Researcher: The target is a LytTr family transcriptional regulator from Lactobacillales, and the sequence shown may be just one domain of it.
Target sequence: MEILPVKTAVRTELLRVSDLILVDVDGTSLILETTNGRLNTTDRLYKFREHLANPDFVQVSKHALININHLKSLENSFSGNMLAMLTNDVTTNVSRRYLSDLEKALGL
Starting binder sequence, an 84-residue minibinder: DEILRLYRAMEGKPAMEYFLIRFYDDKSPEARRRRRELEERMSPEDRRAFKRLWRLVRRERHPRLVVRELLRLYAEHRRRARRQ

Computed backbone of the complex, before any changes:
């Protein structure tokens, strides 16, 4: 069972990696959508991804990384983009450019 | 709130797809072509709504969170339209 410490403004949260649904960039911060709610931490996406070092996390746009174990469905959205429907009613855009990376990770 | 009100007014019009293409900034020839097509179909009223929504979203503390919610609503709208 893998644990990821996440430093927030208030405390260090111990996050189970399996509970992490989506990592979304917001300026200098990352917004983490988890099964237990949202966390914010100051970090760079590429550094966070290196620290995770987990093949279940796939980048789906310039600003977003998803845990494919939480992916419920993909549907057409706008202009060649897809909408990823994740656990806990979390959603995110899958950019046209990143769709092939996601498909490869899913064995499609 | 004013963002949701504007979204609802734009949801079935070219202006909303135009907003999403602009926000996610796809520079491909396909996206550029689609953007031009949508621009040609936008009334002066639609262009005004787009500009106001753009300003309001950009002023949000977390613009990407706001647009994620709008995108979810947009997908629901499209699903309902396809069932017709």
């Amino acid at each position: 069972m893998e644990i990821l410490p996440v430093k927030t403004a208030v405390r260090t949260e111990l996050l189970r990696v399996s509970d992490l649904i989506l990592v979304d960039v917001d300026g200098t911060s990352l917004i983490l959508e988890t099964t237990n709610g949202r966390l914010n931490t100051t970090d760079r996406l590429y550094k966070f991804r290196e620290h995770l070092a987990n093949p279940d996390f796939v980048q789906v746009s310039k600003h977003a990384l998803i845990n494919i174990n939480h992916l419920k469905s993909l549907e057409n959205s706008f202009s060649g983009n897809m909408l990823a429907m994740l656990t806990n009613d979390v959603t995110t855009n899958v950019s046209r450019r990143y769709l092939s990376d996601l498909e490869k990770a899913l064995g499609l | 709130d004013e963002i949701l009100r504007l979204y609802r007014a734009m949801e079935g019009k070219p202006a909303m797809e135009y907003f999403l293409i602009r926000f996610y900034d796809d520079k491909s020839p396909e996206a550029r072509r689609r953007r031009r097509e949508l621009e040609e179909r936008m009334s002066p009223e639609d262009r005004r709504a787009f500009k106001r929504l753009w300003r309001l979203v950009r002023r949000e503390r977390h613009p990407r969170l706001v647009v994620r919610e709008l995108l979810r609503l947009y997908a629901e709208h499209r699903r309902r339209a396809r069932r017709q």

Modeller: Both the structures and the binding outcomes we discuss are computed estimates drawn from predicted interfaces; nothing here has been measured.

Researcher: Take the variant E30R + L71F first. Position 30 is in the binder's helix 3 and position 71 in helix 5. How does it compare with the parent sequence?

Modeller: A large predicted loss, so the parent sequence stays as it is. In the parent, the binder's E30 lies against the target's R96, and R30 has no steady contact with the target. The binder's L71 sits against the target's F78, L83 and N93; F71 keeps all three and adds S77. The lost contact at 30 may matter, but with two substitutions made together neither can be blamed alone.

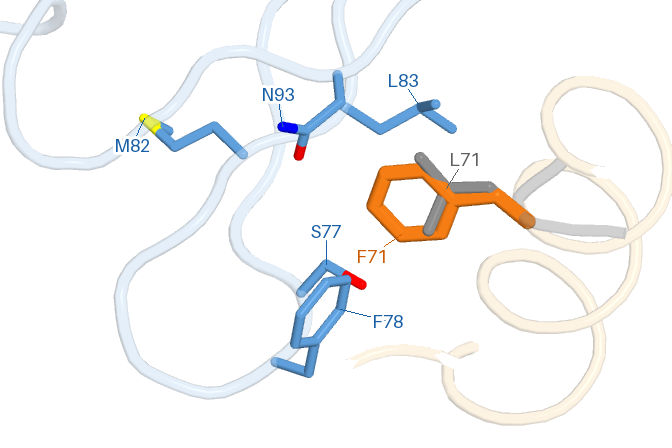
L71F in the binder, with the old side chain in gray, the new one in orange and the target's S77, F78, M82, L83 and N93 in blue. The close-ups each come from a single predicted structure, whose polar contacts are dashed; the text goes by what most predictions agree on, which may be fewer bonds.

Researcher: Next is I21R + S28T, against the same parent. Position 21 is in helix 2, and 28 is in a loop.

Modeller: This pair is also expected to hurt badly, and it is not carried forward. The binder's I21 packs against the target's F78 and S79. R21 still reaches F78 and hydrogen-bonds to S79, but it brings a charge to a greasy contact, which is a likely reason for the loss. Position 28 only grazes the target's R96 before and after. Nearby, the binder's D26 trades its salt bridge with the target's R96 for one with R97. The two substitutions are not separated here.

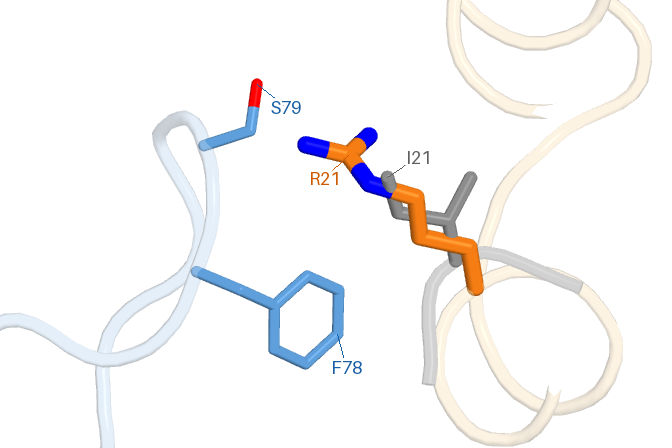
I21R in the binder, beside the target's F78 and S79.

Researcher: What about I21A + H62R? That shortens the side chain at 21 and puts a positive charge at 62, in the loop before helix 5.

Modeller: No real change is predicted, and the parent sequence is kept. A21 still touches the target's F78 but loses S79. At 62, the histidine hydrogen-bonds to the target's D26 and also packs on D26 and I31. R62 keeps only the packing on D26 and comes close to the target's R38, a pairing of like charges. New contacts appear elsewhere, including hydrogen bonds from the binder's E17 to the target's S79, and these may offset what is lost.

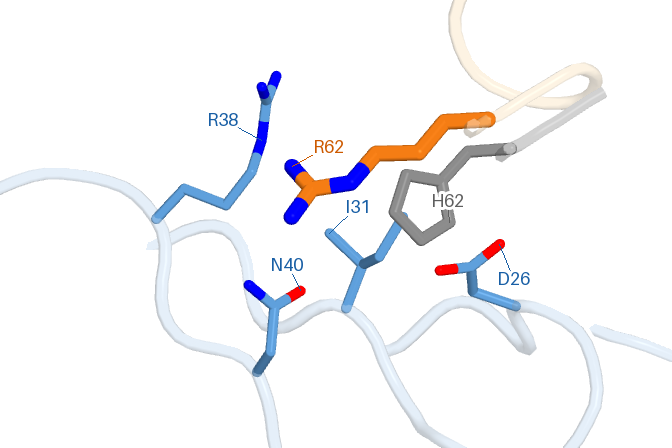
H62R in the binder, with the target's D26, I31, R38 and N40.

Researcher: Now a single substitution in helix 5, R72M. It removes a charge but keeps a long side chain.

Modeller: The prediction is level with the parent sequence, which therefore stands. R72 packs on the target's T91, and M72 does the same. No charge pairing is seen at R72, so there is probably little for the substitution to lose.

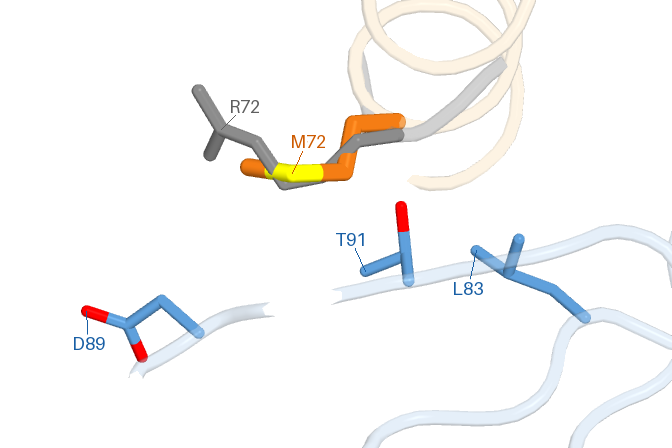
R72M in the binder, near the target's L83, D89 and T91.

Researcher: Back to position 62, this time with H62Y alone.

Modeller: This one brings a predicted gain, and H62Y becomes part of the parent sequence from here on. Y62 still packs on the target's D26 and I31. It gives up the histidine's hydrogen bond to D26 and makes one to the target's N40 instead. The backbones of the binder's R64 and L65 now hydrogen-bond to D26 as well. A larger aromatic ring that also carries a polar group plausibly suits this mixed spot.

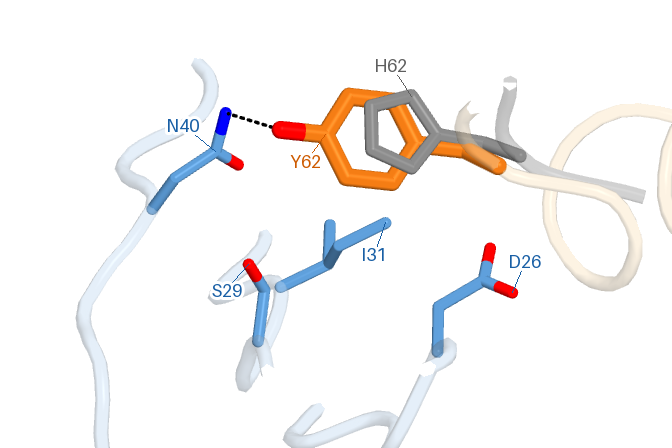
H62Y in the binder, with the target's D26, S29, I31 and N40.

Researcher: With Y62 in place, consider R64H + L65R, two neighbours at the start of helix 5.

Modeller: The variant is expected to perform about as well as its parent, so it isn't adopted. In the new parent, R64 forms a salt bridge with the target's D24 and a hydrogen bond to the backbone of V25. H64 loses both but gains a hydrogen bond to the target's H63. L65 packs on the target's I31 and R38, whereas R65 keeps only R38, now as a like-charge neighbour. Both positions keep their backbone hydrogen bonds to the target's D26, which may be part of why the pair is tolerated.

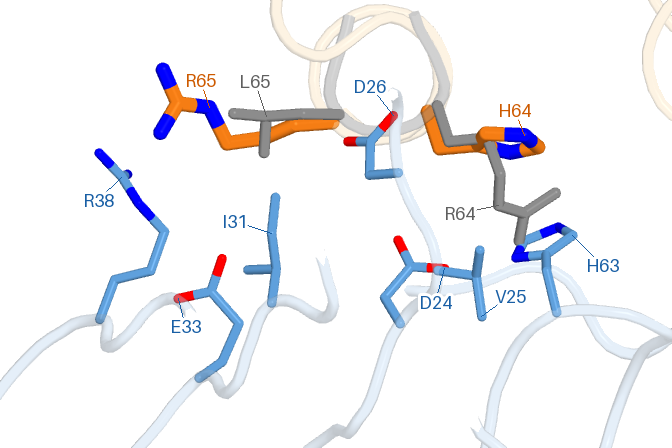
R64H and L65R in the binder, with the target's D24, V25, D26, I31, E33, R38 and H63.

Researcher: D26R reverses the charge at a loop position on the binder. What does that do?

Modeller: A plain predicted loss; the parent sequence holds. The binder's D26 forms a salt bridge with the target's R96, and R26 has no steady target contact. A positive side chain is likely a poor match for a positive neighbour. The binder's D25 does pick up a salt bridge with R96, so the contacts account for the loss only in part.

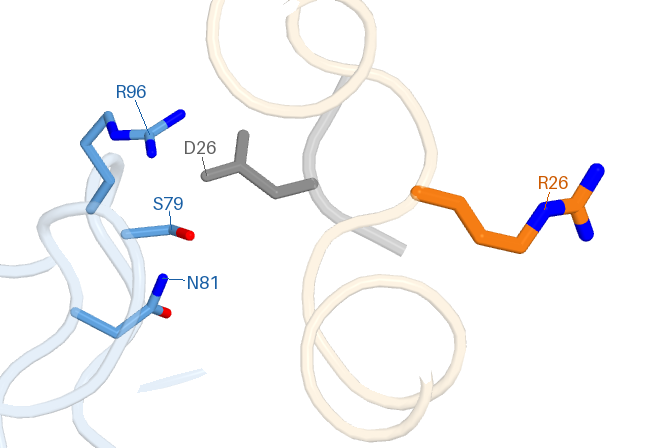
D26R in the binder, near the target's S79, N81 and R96.

Researcher: Then R68A + R78Y, both in helix 5.

Modeller: The predicted loss is large, and the parent is unchanged. R68 is among the busiest binder residues: it packs on the target's L22, E33 and T92 and forms salt bridges with D24 and E33. R78 hydrogen-bonds to the backbone of the target's S77. The variant's binding arrangement isn't predicted reliably enough to read any new contacts. Alanine cannot replace the charge at 68, which is a likely contributor, but R78Y came along with it and the two can't be told apart.

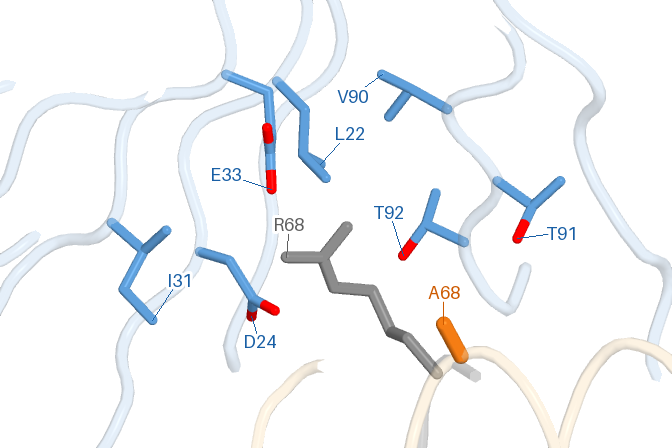
R68A in the binder, laid onto the earlier design's pose, with the target's L22, D24, I31, E33, V90, T91 and T92.

Researcher: How does R64E alone fare? It swaps positive for negative at 64.

Modeller: Much worse, by prediction, so it is dropped. E64 still packs on the target's D26 and H63 and hydrogen-bonds to H63. It loses the salt bridge with the target's D24, the hydrogen bond to the backbone of V25 and its own backbone's hydrogen bond to D26. A negative side chain now sits close to D24, and repulsion probably explains much of the damage. Histidine, tried here alongside L65R, also loses the salt bridge but adds no negative charge.

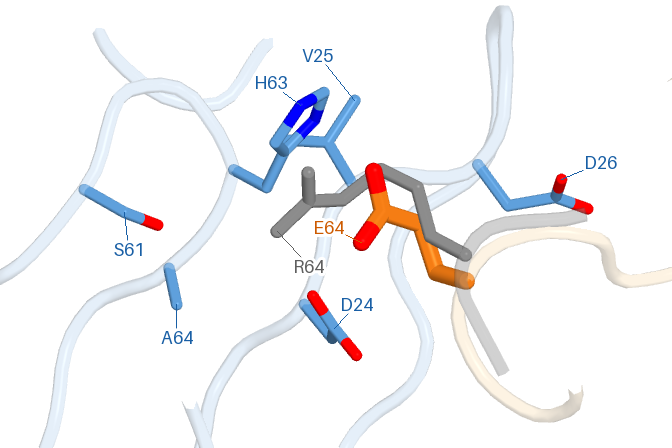
R64E in the binder, with the target's D24, V25, D26, S61, H63 and A64.

Researcher: R82K keeps the charge near the end of helix 5. Does it matter?

Modeller: Hardly at all, according to the prediction, and the parent sequence remains. Neither R82 nor K82 has a steady contact with the target. The binder's R64 gains a hydrogen bond to the target's H63, with no visible benefit.

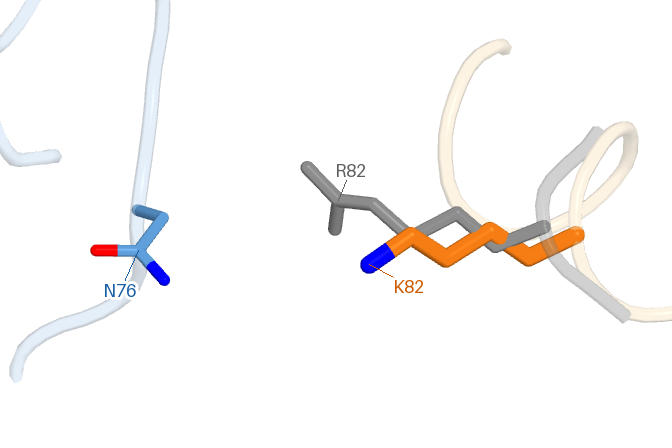
R82K in the binder, with the target's N76 the only target residue drawn.

Researcher: The next variant is L20Q + R68E, joining a helix 2 position to the arginine at 68.

Modeller: It is expected to hurt severely, and the parent is retained. L20 packs on the target's F78, and glutamine would put a polar group there. R68 pairs with the target's D24 and E33, so E68 would set negative against negative. Both changes look unfavorable, though the variant gives no dependable pose and their effects aren't separated.

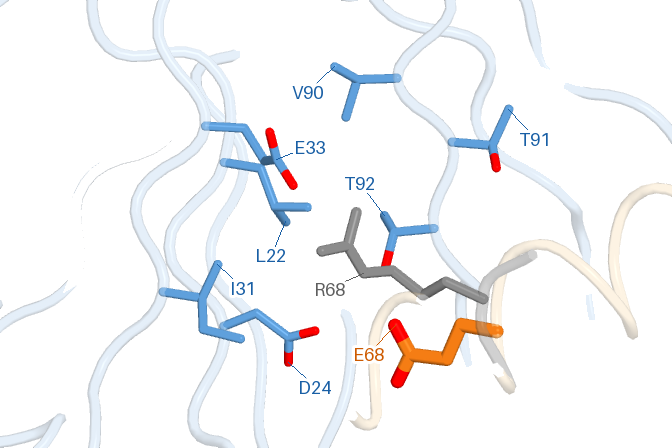
R68E in the binder, laid onto the earlier design's pose, with the target's L22, D24, I31, E33, V90, T91 and T92.

Researcher: Let's isolate L71F, now on the parent carrying Y62.

Modeller: A large predicted loss again, this time with no partner to share the blame, and L71 stays. F71 touches the same target residues as L71: F78, L83 and N93. Around it, the binder's I21 loses S79 and R78 loses its hydrogen bond to the backbone of S77. The bulkier ring may fit poorly and disturb its neighbours, but the contacts don't fully explain so large a drop.

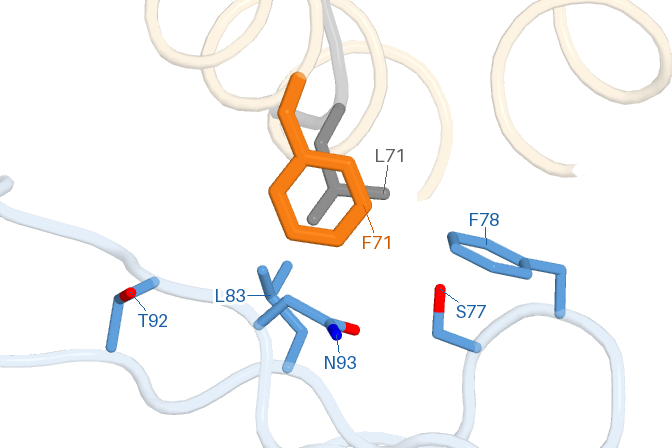
L71F in the binder, with the target's S77, F78, L83, T92 and N93.

Researcher: R34S trims a long charged side chain in helix 3. What is the outcome?

Modeller: No meaningful difference is predicted, so the parent carries on unaltered. Both R34 and S34 only brush the target's S79. The binder's E17 gains contacts with F78 and the backbone of S79, yet the overall prediction doesn't move.

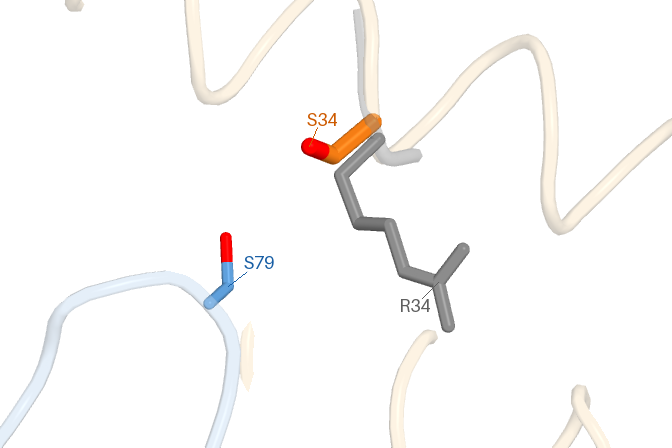
R34S in the binder, beside the target's S79.

Researcher: And I21V + E30R? That pairs a modest trim in helix 2 with a charge reversal in helix 3.

Modeller: The forecast is neutral, and the parent sequence is kept. V21 holds on to the target's F78 but loses S79. R30 packs on the target's R96 despite the like charges, and the binder's D26 loses its salt bridge with R96. Valine is still nonpolar, which probably helps it stay compatible with F78.

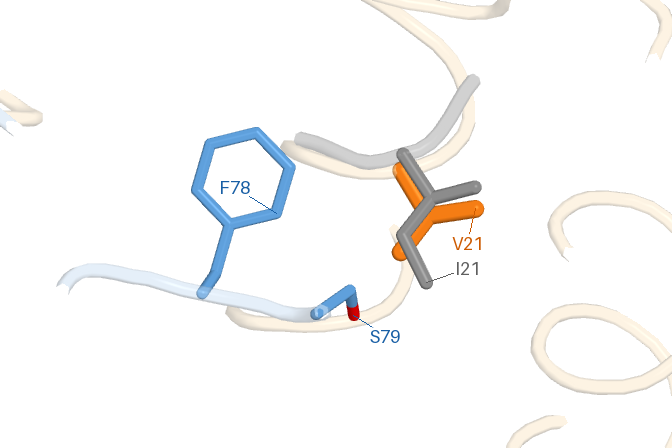
I21V in the binder, near the target's F78 and S79.

Researcher: Y74W + A75G changes two adjacent helix 5 residues. How does it compare?

Modeller: There is a predicted gain, and both substitutions enter the parent sequence. Y74 barely meets the target's F78, while W74 packs on it; a larger aromatic surface beside phenylalanine is a plausible benefit. Position 75 only skims the target's E75 and L83 either way. The binder's E17 also packs on F78 now. Tryptophan is the likelier source of the gain, but the pair was not split.

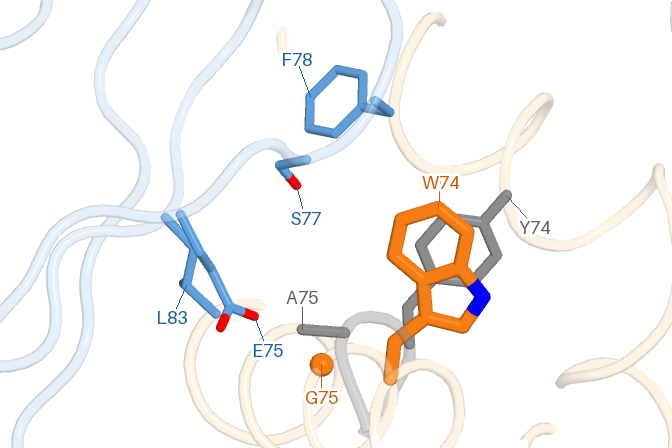
Y74W and A75G in the binder, with the target's E75, S77, F78 and L83.

Researcher: What of A49R + W54Y, both in helix 4?

Modeller: It comes out even with the parent sequence, which is left alone. None of the old or new side chains at these positions has a steady contact with the target, so little direct effect is expected.

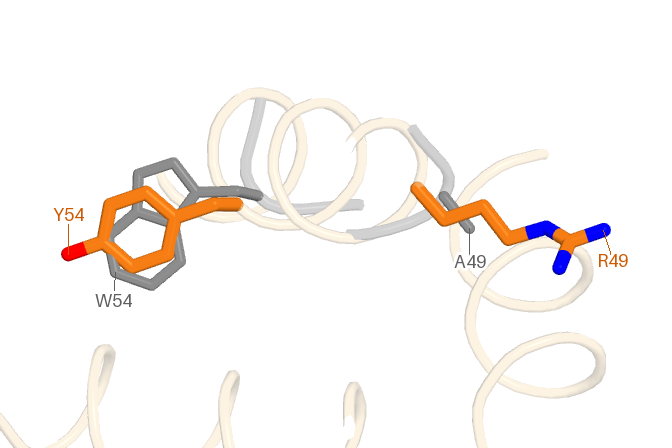
A49R and W54Y in the binder, with no target residue close enough to be drawn.

Researcher: Which sequence ends up best?

Modeller: The one carrying H62Y + Y74W + A75G, with a predicted gain over the starting design.
Final binder sequence: DEILRLYRAMEGKPAMEYFLIRFYDDKSPEARRRRRELEERMSPEDRRAFKRLWRLVRRERYPRLVVRELLRLWGEHRRRARRQ

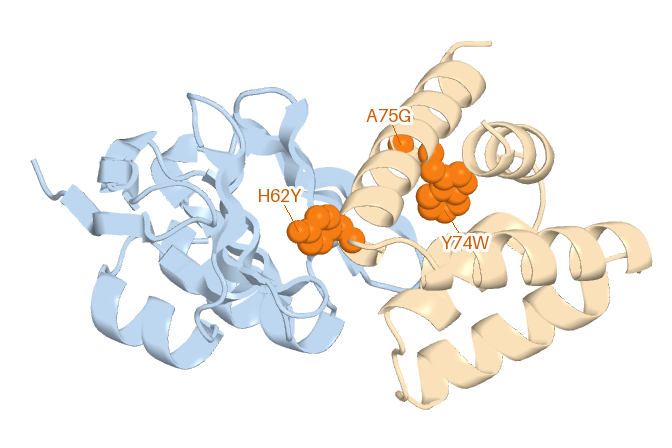
The whole final complex, with the target in pale blue, the binder in pale orange and the side chains that differ from the start as orange spheres.

Researcher: So what does this target want from a binder?

Modeller: The predictions favor a nonpolar and aromatic cluster around the target's F78, built from L20, I21, Y24, L71 and W74. At 21, alanine and valine pass in paired variants, while arginine appears in a pair that fares badly. At 71, leucine is favored and phenylalanine is clearly not, even though both are nonpolar, so shape seems to matter there too.

The target's D24 and E33 call for positive charge. R68 meets both, and each variant that removes it does much worse, though always with a second substitution. At 64, glutamate is the thing to avoid; arginine suits D24, and histidine seems tolerable. At 62, tyrosine is favored over histidine for reaching D26, I31 and N40 together.

Near the target's R96, the predictions favor keeping the binder's D26 acidic. E30 also pairs with R96 in the final model, but arginine at 30 is tolerated alongside I21V, so that demand looks softer. Positions 34, 49, 54, 72 and 82 accept the changes tried, which makes them poor places to look for large predicted gains, at least with similar substitutions.